# Side-chain requirements for a nanobody against a Kocuria XRE family regulator

An exposed helix offers a binder an awkward mixture of chemistry. At this site on an XRE family transcriptional regulator from Kocuria, leucines and an alanine lie among lysine, arginines, glutamine and serines. Covering the nonpolar side chains releases ordered water, but covering their polar neighbours costs energy unless the binder supplies new partners for them.

Target sequence: MQYLRSVLPHGTISVMTTHKQLALSIRSRMALRDMTQAGLADAIGMGRSALSARMGGSREFTFSELQAIAAALGVSLRDLLPATEEEQR

Starting nanobody (VHH): EVQLVESGGGLVQPGGSLRLSCAASGYTSSINLTGWYRQAPGKGREFVAAIESGGSTLYADSVKGRFTISRDNSKNTVYLQMNSLRAEDTAVYYCAAELAGTDPRVYWGQGTQVTVSS

The two are predicted to dock like this:
């Protein structure tokens, strides 16, 4: 779990699980804001196809991209990210 | 289009349990994600839990271990089992459904009141 492990203060979780849970977290909070994927892309300064690739899992989010998403959705980065188990192993 | 109806809210003591239901009607086969959200008086609406069509679930940290989201496809209904309820869980609970598509629309129910008070 490369992009999440390097920035999280706690343990790690599976990369596959992290991507799926992260995308679900983003979409769930977009719904709360009645925000489209195009609207989110615009809010964080990312191309729509670039955001789609990250949401679908073909590309990884960077930490700075996640910070921008959290800000656009009005949540803390910790609330956006799935729980981790990095410190356990 | 989809219509959502929440039910199961009520008054319960701290430590108690309630089960909320979100019944969907209309074009329900296109629902990709169903979520529960809540809004306490004077506060913004916040995320509680979600379940996507593939079965993956997500919970807000404040409810993990106490709330469980589940789905019964034969009834087009999503449930939120709420255990170990606290006063801070008092809110109107809403379900929302996201339909599949390139830029999907989100549909909201009208809400059900949950009050946790001794």
């Amino acid at each position: 779990m490369q992009y999440l492990r390097s920035v999280l203060p706690h343990g790690t979780i599976s990369v596959m699980t992290t991507h799926k849970q992260l995308a679900l977290s983003i979409r769930s909070r977009m719904a709360l804001r009645d925000m489209t994927q195009a609207g989110l892309a615009d809010a964080i300064g990312m191309g729509r196809s670039a955001l789609s690739a990250r949401m679908g899992g073909s590309r990884e989010f960077t930490f700075s991209e996640l910070q921008a998403i959290a800000a656009a959705l009005g949540v803390s980065l910790r609330d956006l990210l799935p729980a981790t188990e990095e410190e356990q192993r | 289009e989809v219509q959502l109806v929440e039910s199961g809210g009520g008054l319960v003591q701290p430590g108690g349990s309630l089960r909320l239901s979100c019944a969907a009607s209309g074009y329900t086969s296109s629902i990709n994600l169903t979520g529960w959200y809540r809004q306490a008086p004077g506060k913004g609406r916040e995320f509680v839990a979600a379940i996507e069509s593939g079965g993956s679930t997500l919970y807000a940290d404040s409810v993990k271990g106490r709330f469980t989201i589940s789905r019964d496809n034969s009834k087009n209904t999503v449930y939120l089992q709420m255990n170990s309820l606290r006063a801070e869980d008092t809110a109107v609970y809403y379900c929302a459904a996201e339909l599949a598509g390139t830029d999907p629309r989100v549909y909201w129910g009208q809400g059900t009141q949950v009050t946790v008070s001794s």

None of these nanobodies has been made or assayed, and all structures and effects on binding are computed. Residues are numbered sequentially along each chain, not by an antibody scheme. Every replacement is in the binder, and each mutant is compared with its parent, the best design up to that point.

In the starting model, binder framework residues Tyr37, Arg45, Phe47 and Trp108 cover target Ser28, Arg29 and Leu32. CDR1 and CDR2 converge on target Leu24, while CDR3 reaches target Arg27, Ala31, Thr36 and Gln37.

## The Leu24 patch and the CDR3 contacts

The mutant L33K/L58I alters two binder leucines: Leu33 in CDR1, which rests on target Leu24, and Leu58 in CDR2, which lies against Leu24 and Ser25. It ranks far worse than the parent and yields no reliable model of the complex. A lysine charge beside a target leucine, and near target Arg27, is a plausible cause, although this pair cannot separate the two replacements.

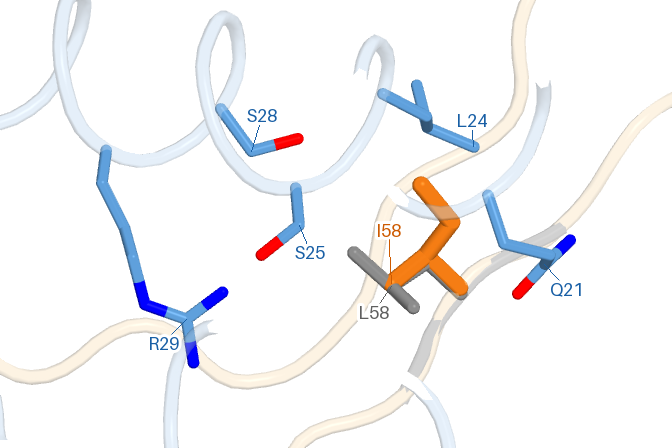
L58I overlaid on the parent's pose near target Leu24 and Ser25, with the old side chain in gray, the new one in orange and target residues in blue. Throughout, dashed lines are the polar contacts of just the one model drawn; the text follows the consensus of the predictions, so the two can differ.

In CDR3, E98Y replaces a glutamate that forms a salt bridge with target Arg27. The mutant is predicted to bind more weakly, and its position on the target is uncertain. Tyrosine can stack against arginine but offers no countercharge, so the loss of the ion pair is the likely explanation.

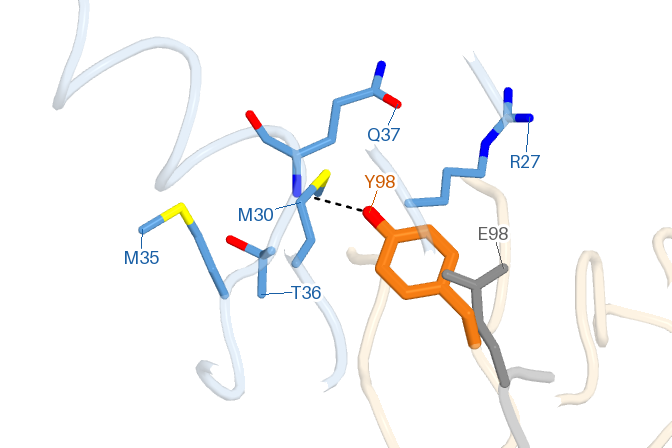
E98Y with target Arg27, Met30 and Met35.

L58N exchanges the leucine lying on target Leu24 and Ser25 for an amide of similar size. This single replacement ranks much worse, with no dependable placement of the nanobody. Since the volume changes little, the result suggests that position 58 needs a nonpolar surface.

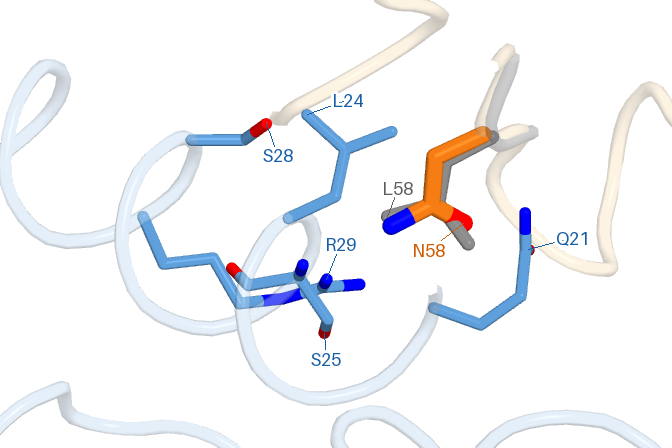
L58N superimposed on the parent's pose beside target Leu24 and Ser25.

T57R/L58N combines that asparagine with a replacement of CDR2 Thr57, whose backbone donates or accepts a hydrogen bond with target Gln21. Predicted binding is again far weaker, and no convincing complex emerges. L58N is enough to account for this, so all that can be said of the arginine is that it does not rescue the mutant.

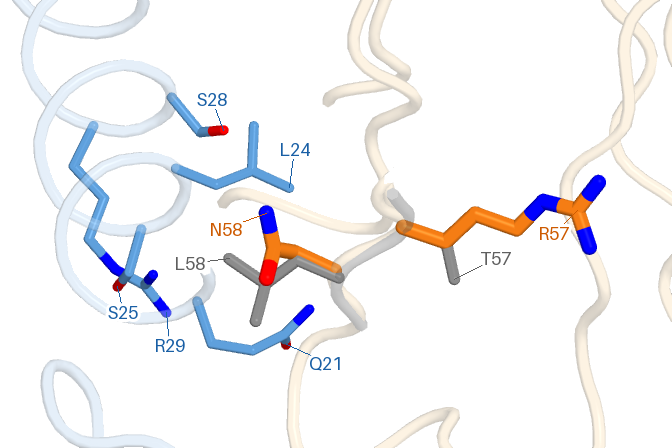
T57R/L58N laid onto the parent's pose near target Gln21, Leu24 and Ser25.

Asp103 in CDR3 touches target Thr36 and hydrogen-bonds to the backbone of Gln37. With D103Y the design ranks far below its parent, and the docking becomes unreliable. The aromatic ring may not fit where the short carboxylate sat, or it may disturb the shape of the loop.

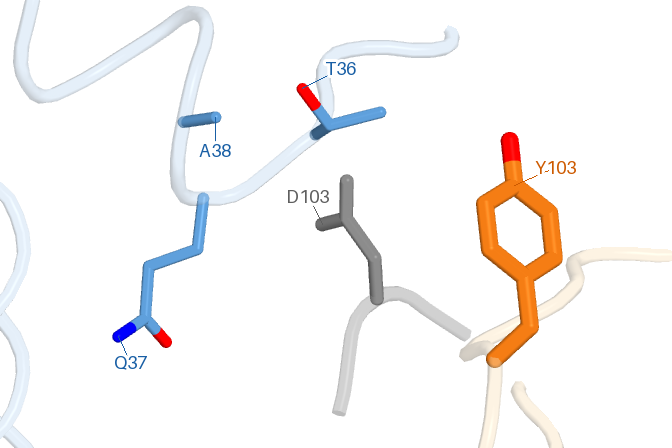
D103Y overlaid on the parent's pose beside target Thr36, Gln37 and Ala38.

## CDR2 and its neighbours along the helix

S56T/L58I makes two conservative replacements in CDR2, where Ser56 only grazes target Lys20 and Leu24, and Leu58 covers Leu24 and Ser25. The mutant ranks better and becomes the parent. Thr56 now packs against Lys20 and Gln21, Ile58 adds Gln21 to the leucine's contacts, and binder Ala50 meets Leu24. The two β-branched side chains probably fit this end of the helix more closely, though neither can be credited alone.

The backbone hydrogen bond from binder Thr57 disappears, as do the contacts of Asp103. These interactions are therefore dispensable in this design, and their loss may not be the whole explanation for D103Y.

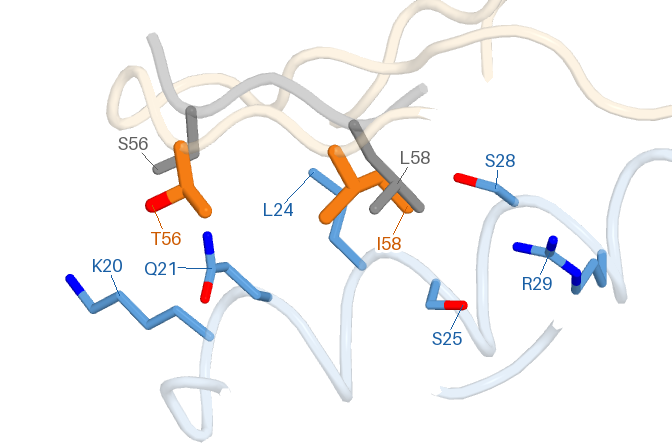
S56T/L58I with target Lys20, Gln21, Leu24 and Ser25.

E52L/I58Y replaces CDR2 Glu52, which leans on target Leu24, together with Ile58, which spans Gln21, Leu24 and Ser25. The prediction is for much weaker binding, without a trustworthy pose. The tyrosine could crowd the helix, or the loss of the acid could be responsible; the pair does not distinguish these possibilities.

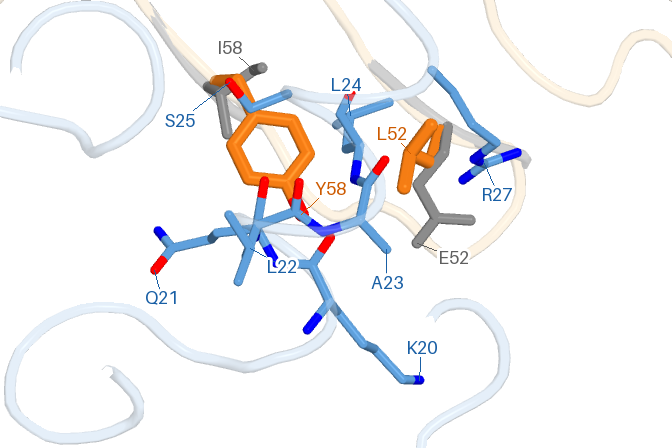
E52L/I58Y superimposed on the parent's pose near target Lys20, Gln21, Leu24, Ser25 and Arg27.

I58N puts an amide in place of the isoleucine covering target Gln21, Leu24 and Ser25. It ranks far worse, and the nanobody cannot be placed with confidence. Asparagine has now had the same effect in two parents, strengthening the inference that Leu24 needs a hydrocarbon partner here.

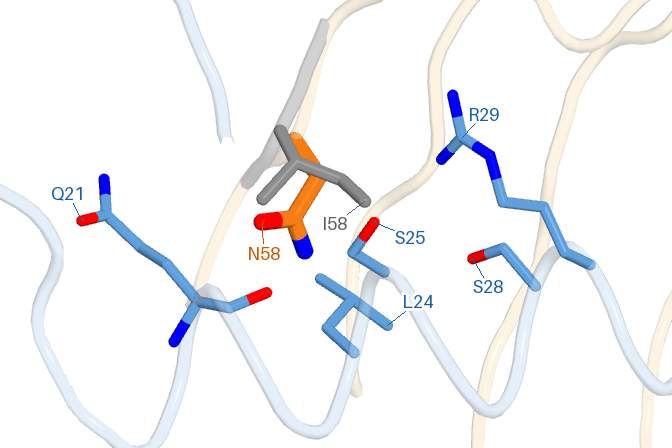
I58N laid onto the parent's pose beside target Gln21, Leu24 and Ser25.

In the current parent, binder Leu33 touches target Leu24 and Arg27, and Ala50 in CDR2 touches Leu24. L33Q/A50V changes both and falls far down the ranking, leaving no credible model of the interface. It brings an amide and extra bulk to the same target leucine, and either could be at fault.

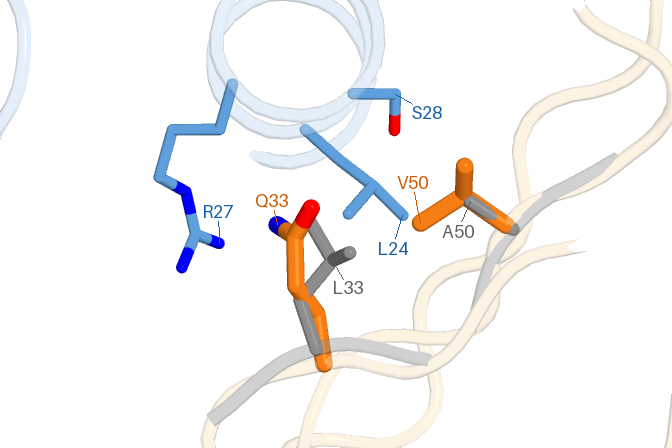
L33Q/A50V overlaid on the parent's pose near target Leu24, Arg27 and Ser28.

A50T changes only the alanine whose methyl group meets target Leu24. This mutant is predicted to bind far more weakly and has no well-defined pose. Threonine and valine share a branched shape, so a shortage of room at position 50 would fit both results, although burying the hydroxyl could also carry a cost.

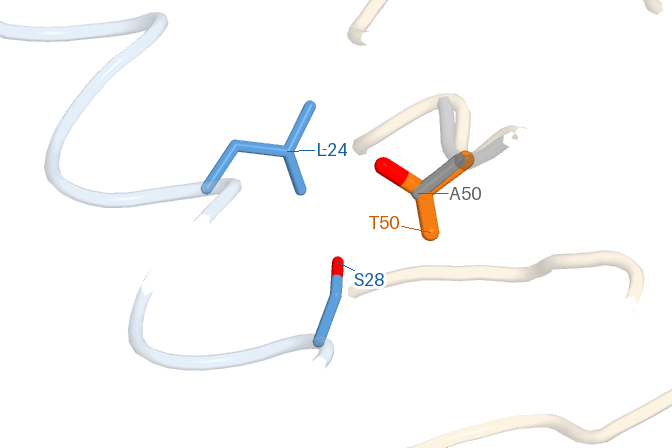
A50T superimposed on the parent's pose beside target Leu24 and Ser28.

T56N replaces the threonine that sits against target Lys20 and Gln21. The mutant ranks worse. Asn56 makes only glancing contact with Lys20 and Leu24, much as the original serine did, which suggests that threonine's methyl group helps it rest on the aliphatic parts of the lysine and glutamine.

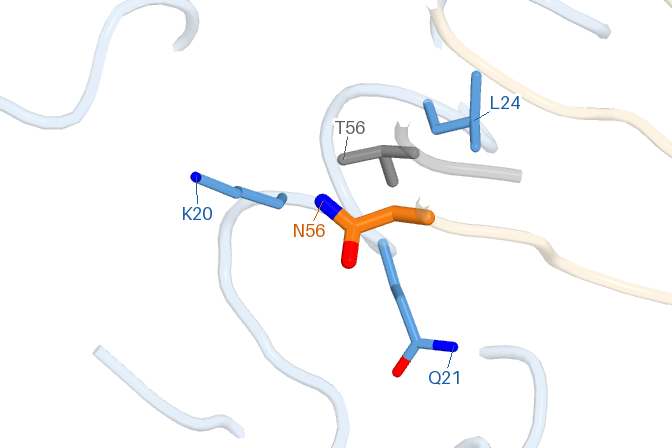
T56N with target Lys20, Gln21 and Leu24.

E52L, now on its own, gives target Leu24 a leucine neighbour in place of binder Glu52. Predicted binding weakens sharply, and no reliable complex is obtained. The contact with Leu24 does not explain this; one possibility is that the carboxylate complements the positive charge of nearby target Lys20 and Arg27. The result also means that the loss with E52L/I58Y cannot be pinned on the tyrosine.

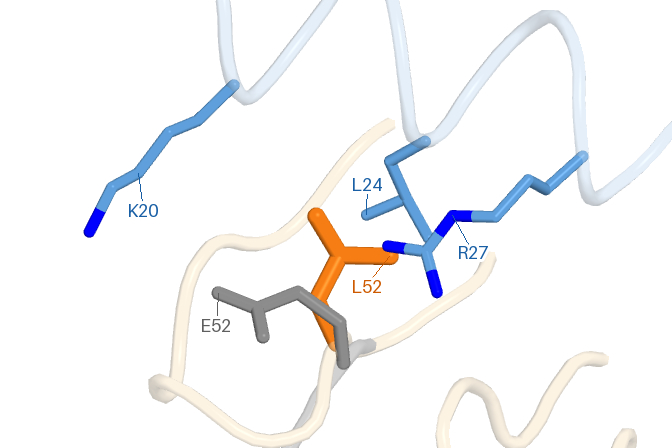
E52L laid onto the parent's pose near target Lys20, Leu24 and Arg27.

## The flanks of the patch at Lys20 and Arg27

L33E introduces an acid where binder Leu33 contacts target Leu24 and Arg27. The mutant ranks much worse than the parent, and its binding mode is unresolved. Any attraction to Arg27 is apparently outweighed, perhaps by the cost of stripping water from a carboxylate beside Leu24. Lysine, glutamine and glutamate all bring a long, polar side chain to this position, though only glutamate is examined alone.

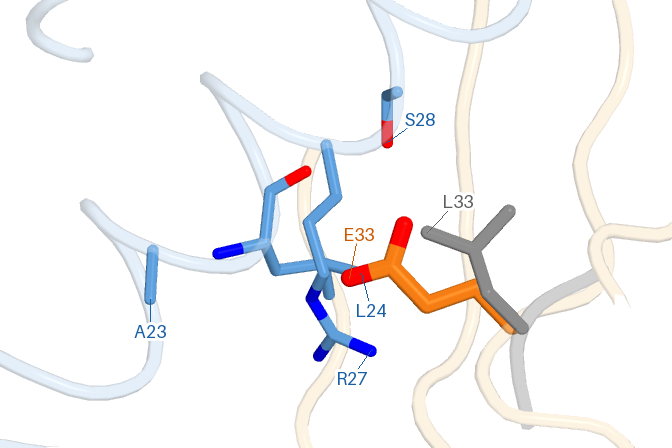
L33E overlaid on the parent's pose beside target Leu24, Arg27 and Ser28.

T56W substitutes a large indole for the threonine on target Lys20 and Gln21. Weaker binding is predicted. Trp56 still packs against the same residues, so the contacts alone do not account for the decline, but the compact threonine may simply fit this edge better.

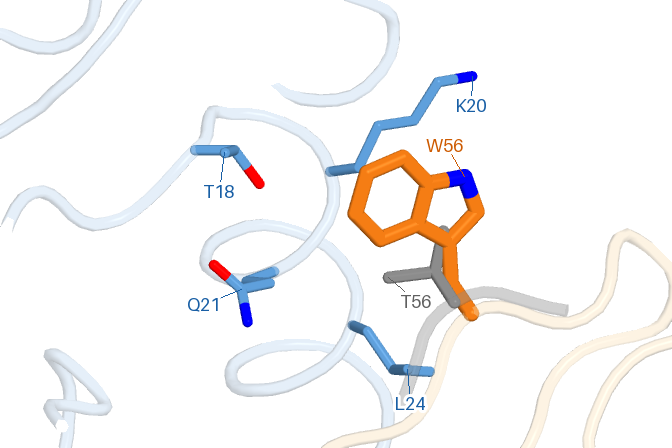
T56W with target Thr18, Lys20, Gln21 and Leu24.

N32Y/I58L enlarges CDR1 Asn32, which just brushes target Arg27, and returns Ile58, on Gln21, Leu24 and Ser25, to leucine. The pair ranks worse. Tyr32 now lies against Arg27, Leu58 keeps Leu24 and Ser25 but trades Gln21 for Pro82, and binder Lys64 reaches target Glu85. Added contacts thus do not ensure a better rank. Losing the Gln21 contact may matter, but the tyrosine could equally be responsible.

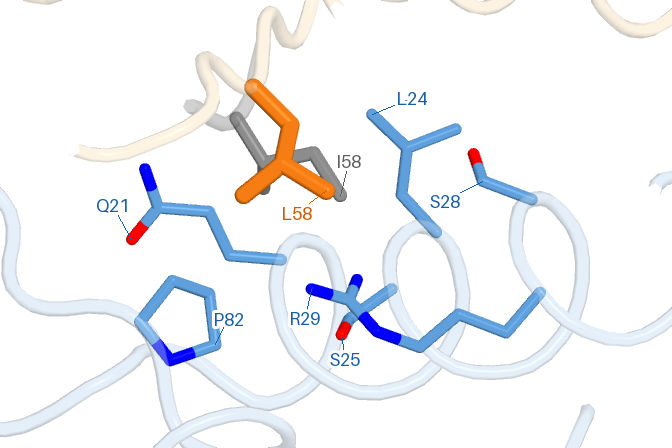
I58L with target Gln21, Leu24, Ser25 and Pro82.

L33S puts a short, hydroxyl-bearing side chain in place of the leucine touching target Leu24 and Arg27. This mutant is predicted to bind more tightly and is carried forward as the parent. Ser33 makes only slight contact with either residue, so new packing at this position does not explain the gain. Serine may relieve crowding around Leu24 while being too short to push a polar group into the interface as the longer side chains would.

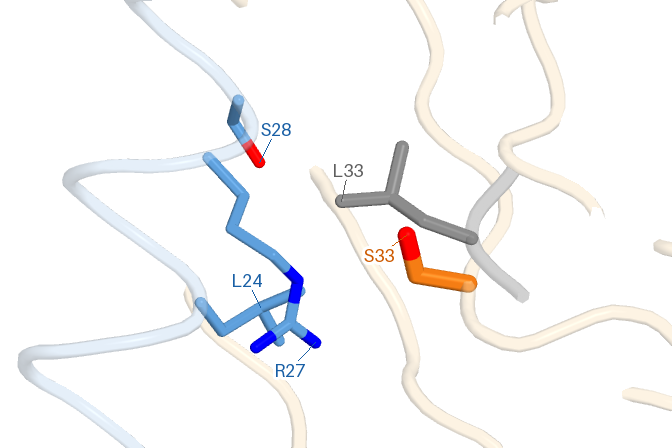
L33S with target Leu24, Arg27 and Ser28.

E52D/T56N shortens the acid resting on target Leu24 and replaces the threonine on Lys20 and Gln21. Its rank is essentially unchanged, and the parent is retained. Asp52 still touches Leu24, while Asn56 packs on Lys20 without Gln21. The tolerance of aspartate, unlike leucine, is consistent with a role for negative charge at position 52. T56N alone ranked worse in the previous parent, so either Asp52 or Ser33 may be offsetting its cost.

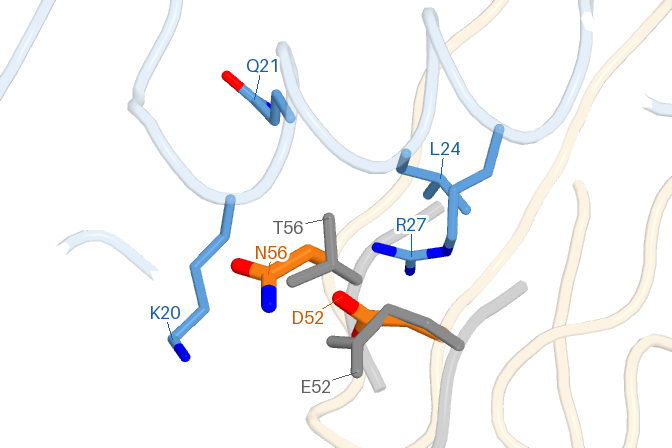
E52D/T56N with target Lys20, Gln21, Leu24 and Arg27.

## The interface as a whole

The best design is L33S/S56T/L58I. It ranks far better than the starting nanobody, although its modelled interface is only moderately confident.

Its sequence is: EVQLVESGGGLVQPGGSLRLSCAASGYTSSINSTGWYRQAPGKGREFVAAIESGGTTIYADSVKGRFTISRDNSKNTVYLQMNSLRAEDTAVYYCAAELAGTDPRVYWGQGTQVTVSS

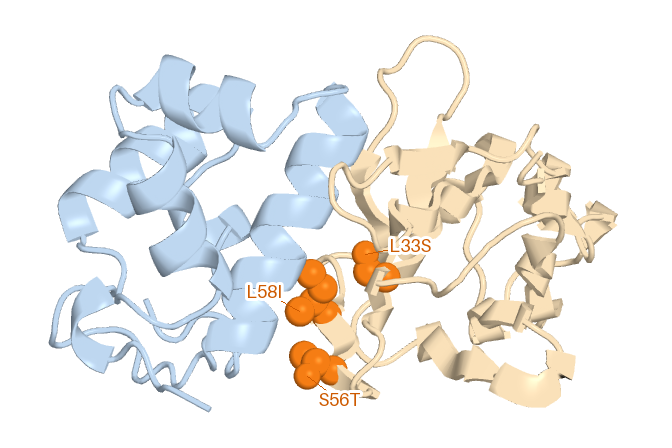
The whole complex, with the target in pale blue, the binder in pale orange and the side chains that differ from the start as orange spheres.

The predictions favor an interface centred on target Leu24, covered by binder Ala50, Glu52 and Ile58. Position 58 suits an aliphatic side chain, with isoleucine also reaching target Gln21, Ser25 and Pro82. Position 50 does best as alanine, and position 52 as an acid. On the flanks, the preferred residues are a compact threonine at 56 against target Lys20 and Gln21, a small serine at 33, and a glutamate at 98 to pair with target Arg27.

Further along the helix, binder Tyr37 hydrogen-bonds to the backbone of target Ser28, Phe47 covers Ser28 and Arg29, Tyr37 and Arg45 meet Leu32, and Val106 and Trp108 rest on Ala31. Binder Lys64 hydrogen-bonds to the backbone of target Ala83, while binder Asp61 remains close to the like charge of target Asp79. These positions are not varied, so their preferences are unknown.

The predictions argue against asparagine at 58, branched side chains at 50, long polar side chains at 33, and loss of the acid at 52 or 98. Large aromatics at 56 or 103 also rank worse. Overall, they favor modest side chains that fit closely around Leu24, with negative charge kept near the target's basic residues.